Client: My target is a LysR substrate binding domain-containing protein from Methylobacterium sp. UNC378MF, possibly just one domain of it: MSAWILVVRLRSRLLARLRRVVVASPGYLAQNGRPAAPADLKDHSCVVRTSGPEEDLWPLTEAGGVIRVPVAGRFRCNDAAAANAAVLQGAGIGLAPLWQVRAELDQGLLELLLPAHEPPPIPVHALWPGHAPTPARTRAFVDLLRSRLAGERI

My starting design is a 93-residue minibinder: MKKRVRVRAKSKDGKREVDIVIEAEKDEKTGKVKYKFDLRVYDKDGNEIKDDIAPLYKFLLREALKLAAELGMFDIELAKEIAKLFVNLILNQ

Predicted starting complex, target first:
């Protein structure tokens, strides 16, 4: 009979820090006005992503730290593409990962709102077992990937 | 020439399963390398997850494979290590 102890240690390497941005279409804003502060979101229709714990309590930044801003709206979904499409179609204000909507922002199809109030960025880490040898080539590739992602507006 | 790797795993708590296929192709005449992939994430009930997690890791994997192609890397062991990296990323989030 063989016995062994499986020890799993994870090593991590930061790959990216991902921004999230508050956005709406120009058509929505023409009809409903622009929020000037996080508290104004209560007066707007917001597109709610129903995945995860932040769905209708948006973690926006103010002086003194992160605040949880209650939001509401008729358009609620758990699909990132559907949520972004709803915002583009003028269903309301969304909180979206920048990498998902940067093209639409650049084209003027969406407008950035509350830019001083972005949530804290989300770190993404590469993880692998600490005791298993990771090939030097793989580690070098991860470092190059990190550099590539640091050059991206994400 | 084509090379293909598949890595599939479940999290220890059974709440998440990941299936990644990577295919690399090298044009024998030009030496150009290109990659394709399929990445799917499932919840504990076997339903495909369509929230921000799967799109994020598809975006990141696409960037990684574009980098590998730009570097001319036609290496099935690297593709396997990339797939394992992304499986670990997804299952430990």
């Amino acid at each position: 009979m063989s016995a062994w102890i499986l020890v799993v240690r994870l090593r991590s390497r930061l790959l990216a820090r991902l921004r999230r941005v508050v956005v709406a279409s120009p058509g929505y804003l023409a009809q409903n006005g622009r929020p000037a502060a996080p508290a104004d979101l209560k007066d707007h229709s917001c597109v709610v992503r129903t995945s995860g714990p932040e769905e209708d309590l948006w973690p926006l930044t103010e002086a003194g730290g992160v605040i949880r801003v209650p939001v509401a709206g008729r358009f609620r979904c758990n699909d990132a593409a559907a949520a972004n499409a709803a915002v583009l179609q003028g269903a309301g204000i969304g909180l979206a990962p920048l990498w998902q909507v940067r093209a639409e922002l650049d084209q003027g199809l969406l407008e950035l709102l509350l830019p001083a109030h972005e949530p804290p960025p989300i770190p993404v880490h590469a993880l692998w077992p600490g005791h298993a040898p990771t090939p030097a080539r793989t580690r070098a590739f991860v470092d190059l990937l990190r550099s590539r992602l640091a050059g991206e507006r994400i | 020439m084509k090379k293909r790797v598949r890595v599939r795993a479940k999290s220890k708590d059974g709440k998440r399963e990941v299936d990644i296929v990577i295919e690399a192709e090298k044009d024998e005449k030009t030496g150009k390398v290109k990659y394709k992939f399929d990445l799917r994430v499932y919840d504990k009930d076997g339903n495909e997850i369509k929230d921000d997690i799967a799109p994020l890791y598809k975006f990141l994997l696409r960037e990684a494979l574009k980098l590998a192609a730009e570097l001319g890397m036609f290496d099935i062991e690297l593709a396997k290590e990339i797939a394992k990296l992304f499986v670990n990323l997804i299952l430990n989030q």

Where does it sit?

Consultant: The binder's first helix lies against target L18, W99, F141, L144, L145 and L149. Its second helix meets target A126, W128, T138 and F141, while acidic binder residues pair with target R49, R137 and R148. All structures and outcomes here are computed, not measured.

Client: Relative to the starting design, our running best, would E70Q be expected to raise or lower binding?

Consultant: Neither; predicted binding is about the same. In the first helix, E70's salt bridge with target R148 becomes a hydrogen bond, so a neutral polar partner seems sufficient. We keep E70.

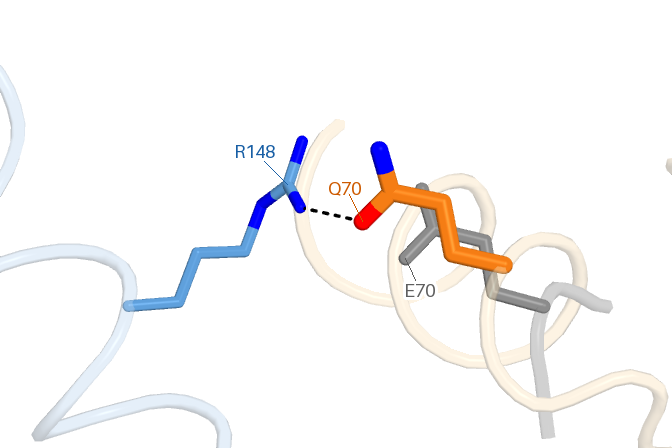
E70Q beside target R148, with the old side chain gray, the new one orange and target residues blue. In every panel, a dashed line is a polar contact in that particular model; the text follows the consensus of the predictions, so the two can differ.

Client: Assuming F59K+K66E+L67W were built, would it beat the running best?

Consultant: Probably not; it is predicted to fall far short, with no reliable placement on the target. Originally, F59 covers target W99 and I154, L67 meets target F141, L144 and L145, and K66 sits near the like-charged target R148. Putting charge or bulk into those hydrophobic contacts may outweigh any relief of repulsion, but the changes aren't separated.

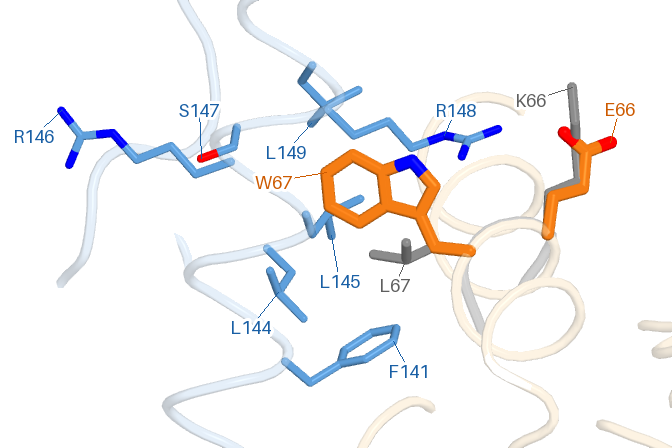
L67W and K66E laid onto the earlier design's pose, near target F141, L144, L145 and R148.

Client: Would you expect L56F+E63Q+I82H to help this binder engage the target?

Consultant: No, it should hinder engagement. F56 keeps target L18 and W99 and adds V124, and H82 still meets target F141. Q63 gives up E63's salt bridge with target R148 and its contact with L149. That loss could matter, as could a more polar residue against F141.

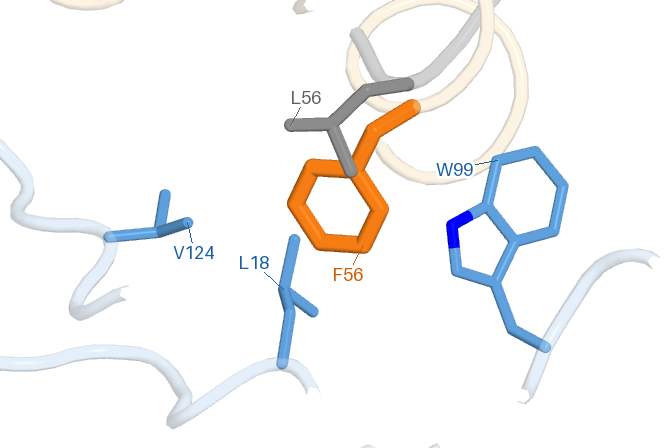
L56F with target L18, W99 and V124.

Client: I need a binder at least as good as the running best. Does F59Y+A64K+K66G clear that bar?

Consultant: No, the prediction falls far short. The binder adopts a different pose, and none of the new residues holds a steady target contact. A64 normally nestles against target F141 and L145, where a long, charged lysine plausibly cannot fit. Glycine may also loosen the helix.

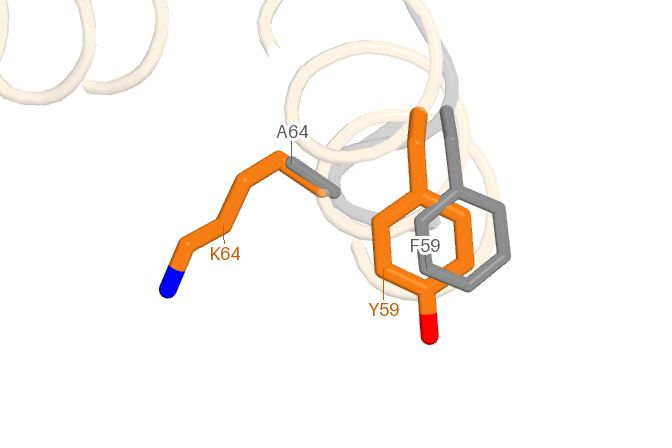
F59Y and A64K, with the old binder laid onto the new pose and no target residue close enough to draw.

Client: Would L67N+N88T+L89Y be expected to raise or lower binding?

Consultant: It is predicted to lower it sharply. N67 hydrogen-bonds to target R148 and the L144 backbone but abandons leucine's hydrophobic contacts. T88 loses a faint touch on target L127 and P129, while Y89 keeps target A126 and hydrogen-bonds to the L127 backbone. The new polar contacts apparently don't repay what the combination loses.

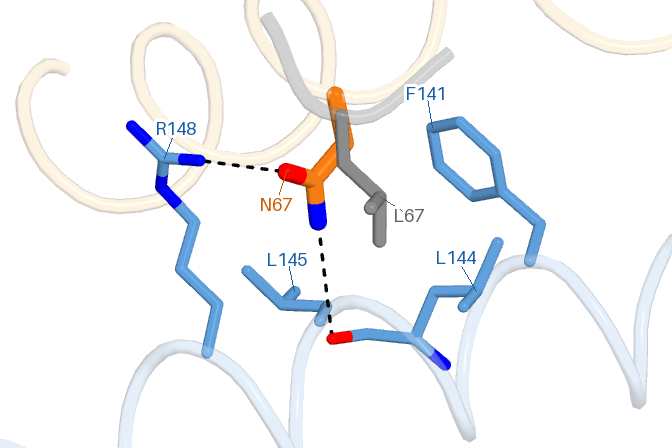
L67N among target F141, L144, L145 and R148.

Client: If L85I were built, would it beat the running best?

Consultant: Probably not; they are predicted to be even. Both side chains reach from the second helix to target A126 and W128, so this strand surface seems to accept either shape. The starting design remains the running best.

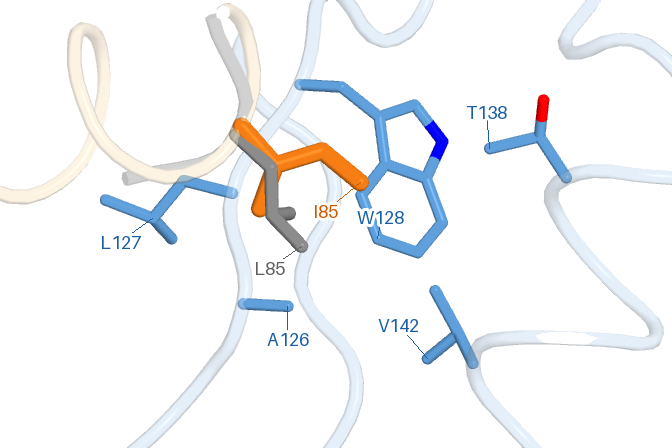
L85I near target A126, L127, W128, T138 and V142.

Client: Would you expect E81D to help?

Consultant: Yes, it should help, and it becomes the running best. E81, in the second helix, simply rests against target T138. Aspartate keeps that contact, hydrogen-bonds to T138 and forms a salt bridge with target R137. The shorter side chain probably positions its carboxylate better.

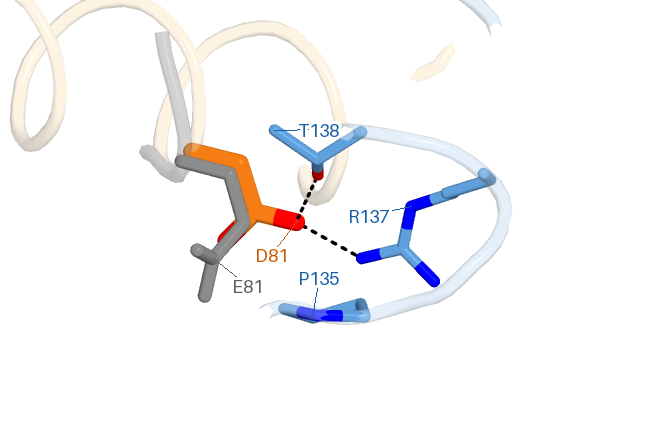
E81D beside target P135, R137 and T138.

Client: Does L60F at least match the new running best?

Consultant: No, it is predicted to fall far short. L60 touches target L149, and phenylalanine also reaches target L15, A16, L18 and V124. However, binder D52 loses its salt bridge with target R49. The ring may shift the binder, so touching more surface need not mean fitting better.

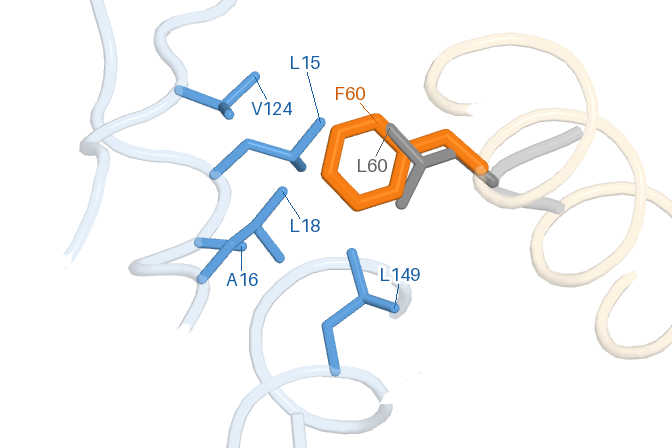
L60F among target L15, A16, L18, V124 and L149.

Client: Which way would L67Y move predicted binding?

Consultant: Far down, most likely. Tyrosine meets the same target residues that leucine now does: F141, L144, L145 and R148. But binder L60 loses target L149, and binder D52 loosens against target R49. Perhaps the ring props the first helix away.

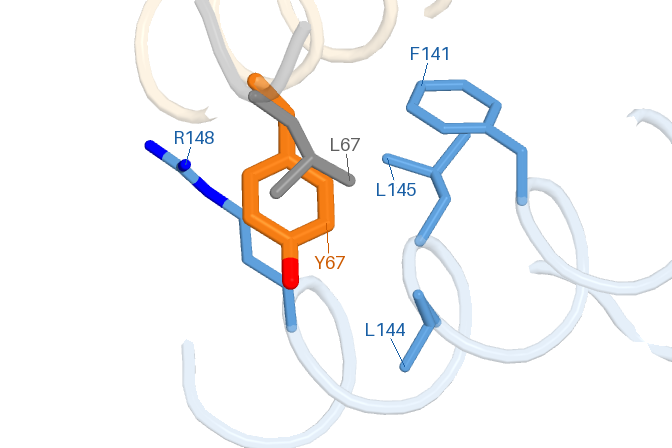
L67Y against target F141, L144, L145 and R148.

Client: Would an A64G variant beat the running best?

Consultant: Probably not; predicted binding is weaker. Without alanine's methyl group, the position only grazes target F141 and L145, and binder A68 also loses F141. Glycine likely leaves a gap and makes the helix less stable.

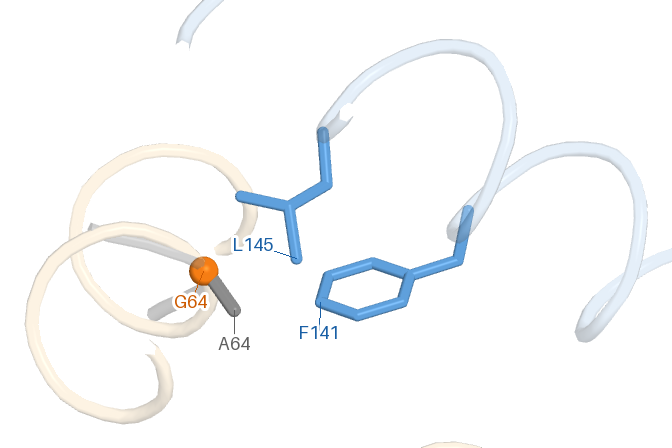
A64G facing target F141 and L145.

Client: Should A64V help engagement?

Consultant: No, it should hinder it badly. Valine keeps target L145 but loses F141, and binder D52 loses its salt bridge with target R49. Since glycine also fares worse, this space appears sized for alanine.

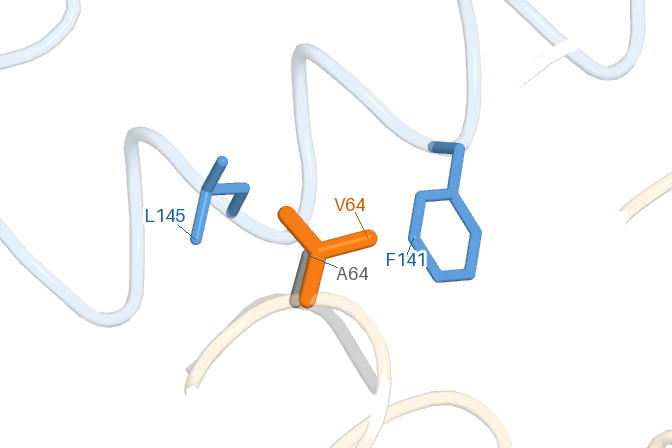
A64V facing target F141 and L145.

Client: Is A68Y at least as good as the running best?

Consultant: No, the prediction is far worse. Tyrosine still touches target F141 from the first helix, as alanine does, but binder M73 and L78 both lose that ring. One bulky residue seems to crowd out the neighbors that share it.

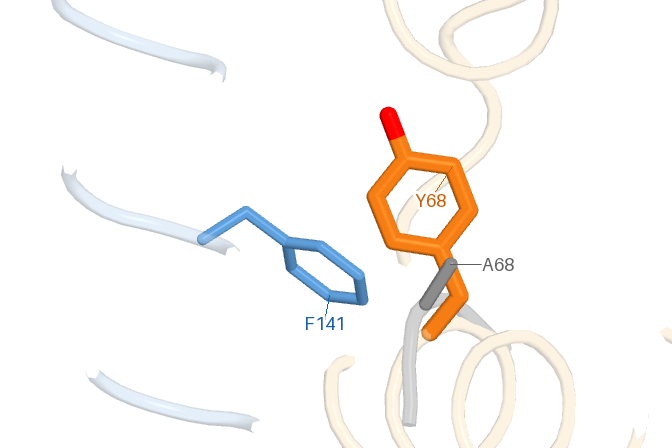
A68Y beside target F141.

Client: Would L89M be expected to raise or lower binding?

Consultant: Raise it, most likely, so it joins E81D in the running best. L89 meets target A126, and methionine extends to H125 as well. Its flexible chain may follow the strand better. The gain comes even though binder D52 loses its salt bridge with target R49, so that pair looks dispensable.

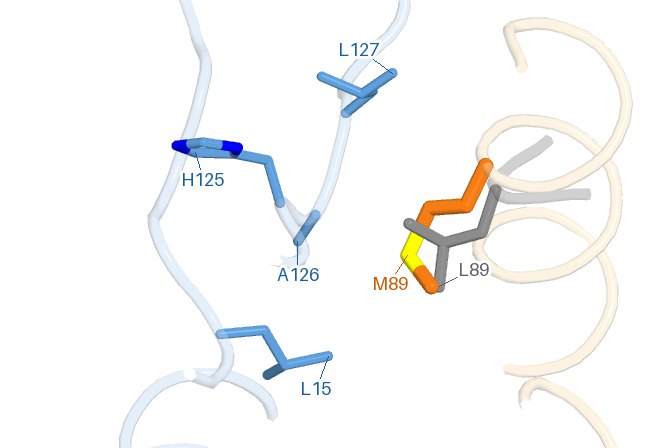
L89M near target L15, H125, A126 and L127.

Client: Assuming E63K+L85I+I90M were built, would it beat the running best?

Consultant: Most likely, yes, and the whole set carries forward. K63 trades the salt bridge with target R148 for one with target E152, previously a like-charged neighbor. It keeps target L149, though it approaches the positive target R102. I85 retains target A126 and W128, and position 90 has no steady contact before or after. Binder N92 also gains target L127. The charge reversal is a plausible cause, since L85I alone is neutral earlier, but it isn't isolated.

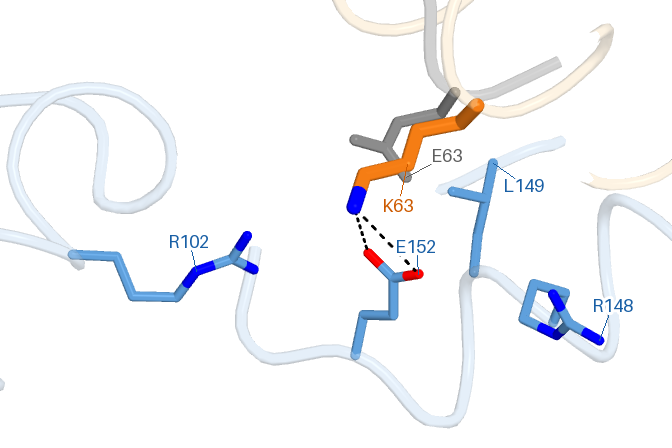
E63K among target R102, R148, L149 and E152.

Client: Would you expect E77K to help?

Consultant: No, predicted engagement is essentially unaffected. E77, in the second helix, has no steady target contact, and lysine only brushes target R137, although binder M73 loses that arginine. Charge seems to matter little this far out. We keep E77.

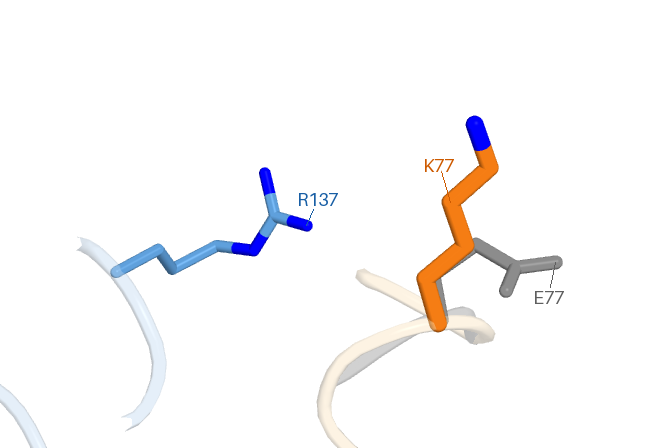
E77K near target R137.

Client: Does D51V+L60V+L67I match the running best or better?

Consultant: No, it is predicted to fall far short. V51 replaces a loop charge near target D79 with contacts to target S51, N78 and D79. Position 60 touches the target only lightly either way. I67 keeps target F141, L144 and L145 and adds R148, while binder L56 slips from target W99 to V124. Valine and isoleucine branch close to the backbone and may unsettle the first helix, but no single change can be blamed.

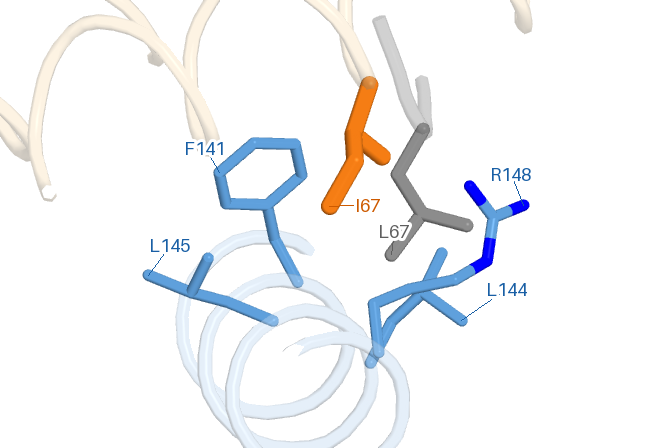
L67I against target F141, L144, L145 and R148.

Client: On this running best, would A64V be expected to raise or lower binding?

Consultant: Again, a large drop is predicted. This time valine retains both target F141 and L145, and binder M73 loses target R137. The contacts don't explain a drop that size, though the repeat supports a tight limit on bulk or branching here.

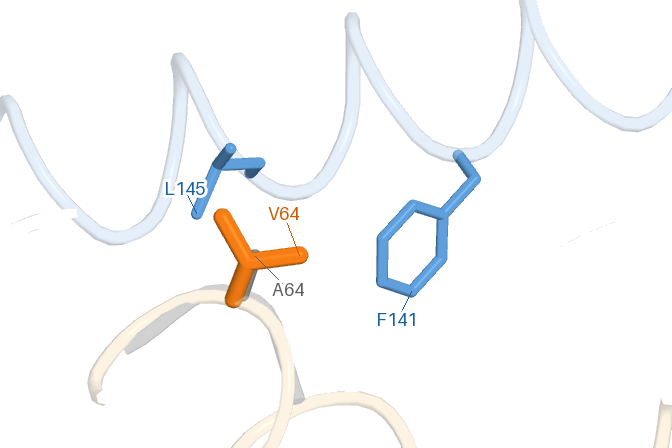
A64V on the updated design, with target F141 and L145.

Client: Would an E70P variant beat the running best?

Consultant: Probably not; it is predicted to be far weaker. The salt bridge with target R148 disappears, and binder M73 and N92 lose target R137 and L127, respectively. Glutamine is tolerated here earlier, so charge alone is an unlikely explanation. Proline offers no replacement hydrogen bond and probably distorts the helix.

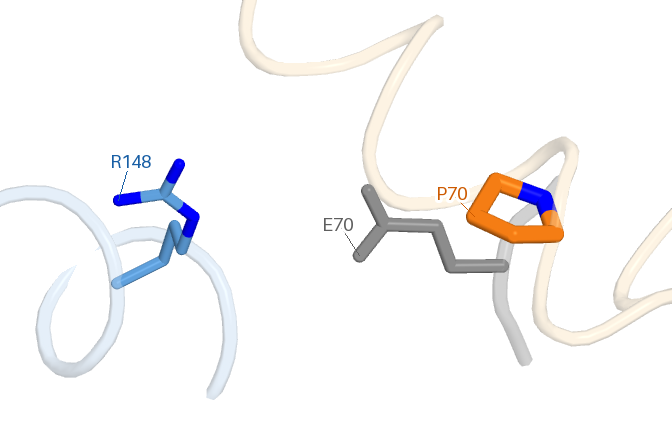
E70P beside target R148.

Client: Which design comes out best overall?

Consultant: The one carrying E63K+E81D+L85I+L89M+I90M, with a confidently modelled interface and much better predicted binding than the start. Its sequence is: MKKRVRVRAKSKDGKREVDIVIEAEKDEKTGKVKYKFDLRVYDKDGNEIKDDIAPLYKFLLRKALKLAAELGMFDIELAKDIAKIFVNMMLNQ

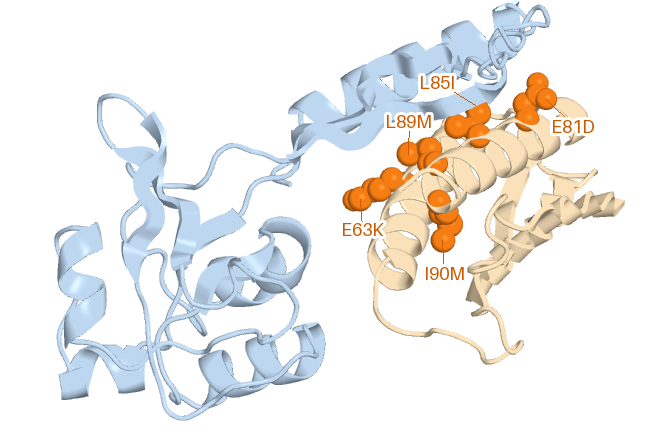
The final complex, with the target pale blue, the binder pale orange and side chains that differ from the start as orange spheres.

Client: So what does this target want from a binder?

Consultant: The predictions favor a close hydrophobic fit around target F141 and L145. On the binder, that means alanine at 64 and 68 and leucine at 67, with M73, L78 and I82 sharing F141. Binder L56 and F59 cover target W99, and position 60 does better as leucine than as phenylalanine. Along target H125 to W128, the binder's second helix takes leucine or isoleucine at 85 and prefers methionine at 89.

Around that core, the models favor aspartate at binder 81, whose hydrogen bond to target T138 persists in the final design although its salt bridge does not. Binder D75 pairs with target R137, glutamate or glutamine at 70 suits target R148, and lysine at 63 probably suits target E152.

What they disfavor lies mostly in the binder's first helix: aromatic rings at 60, 67 or 68, glycine or valine at 64, proline at 70, and combinations that put charged or polar side chains into the hydrophobic core.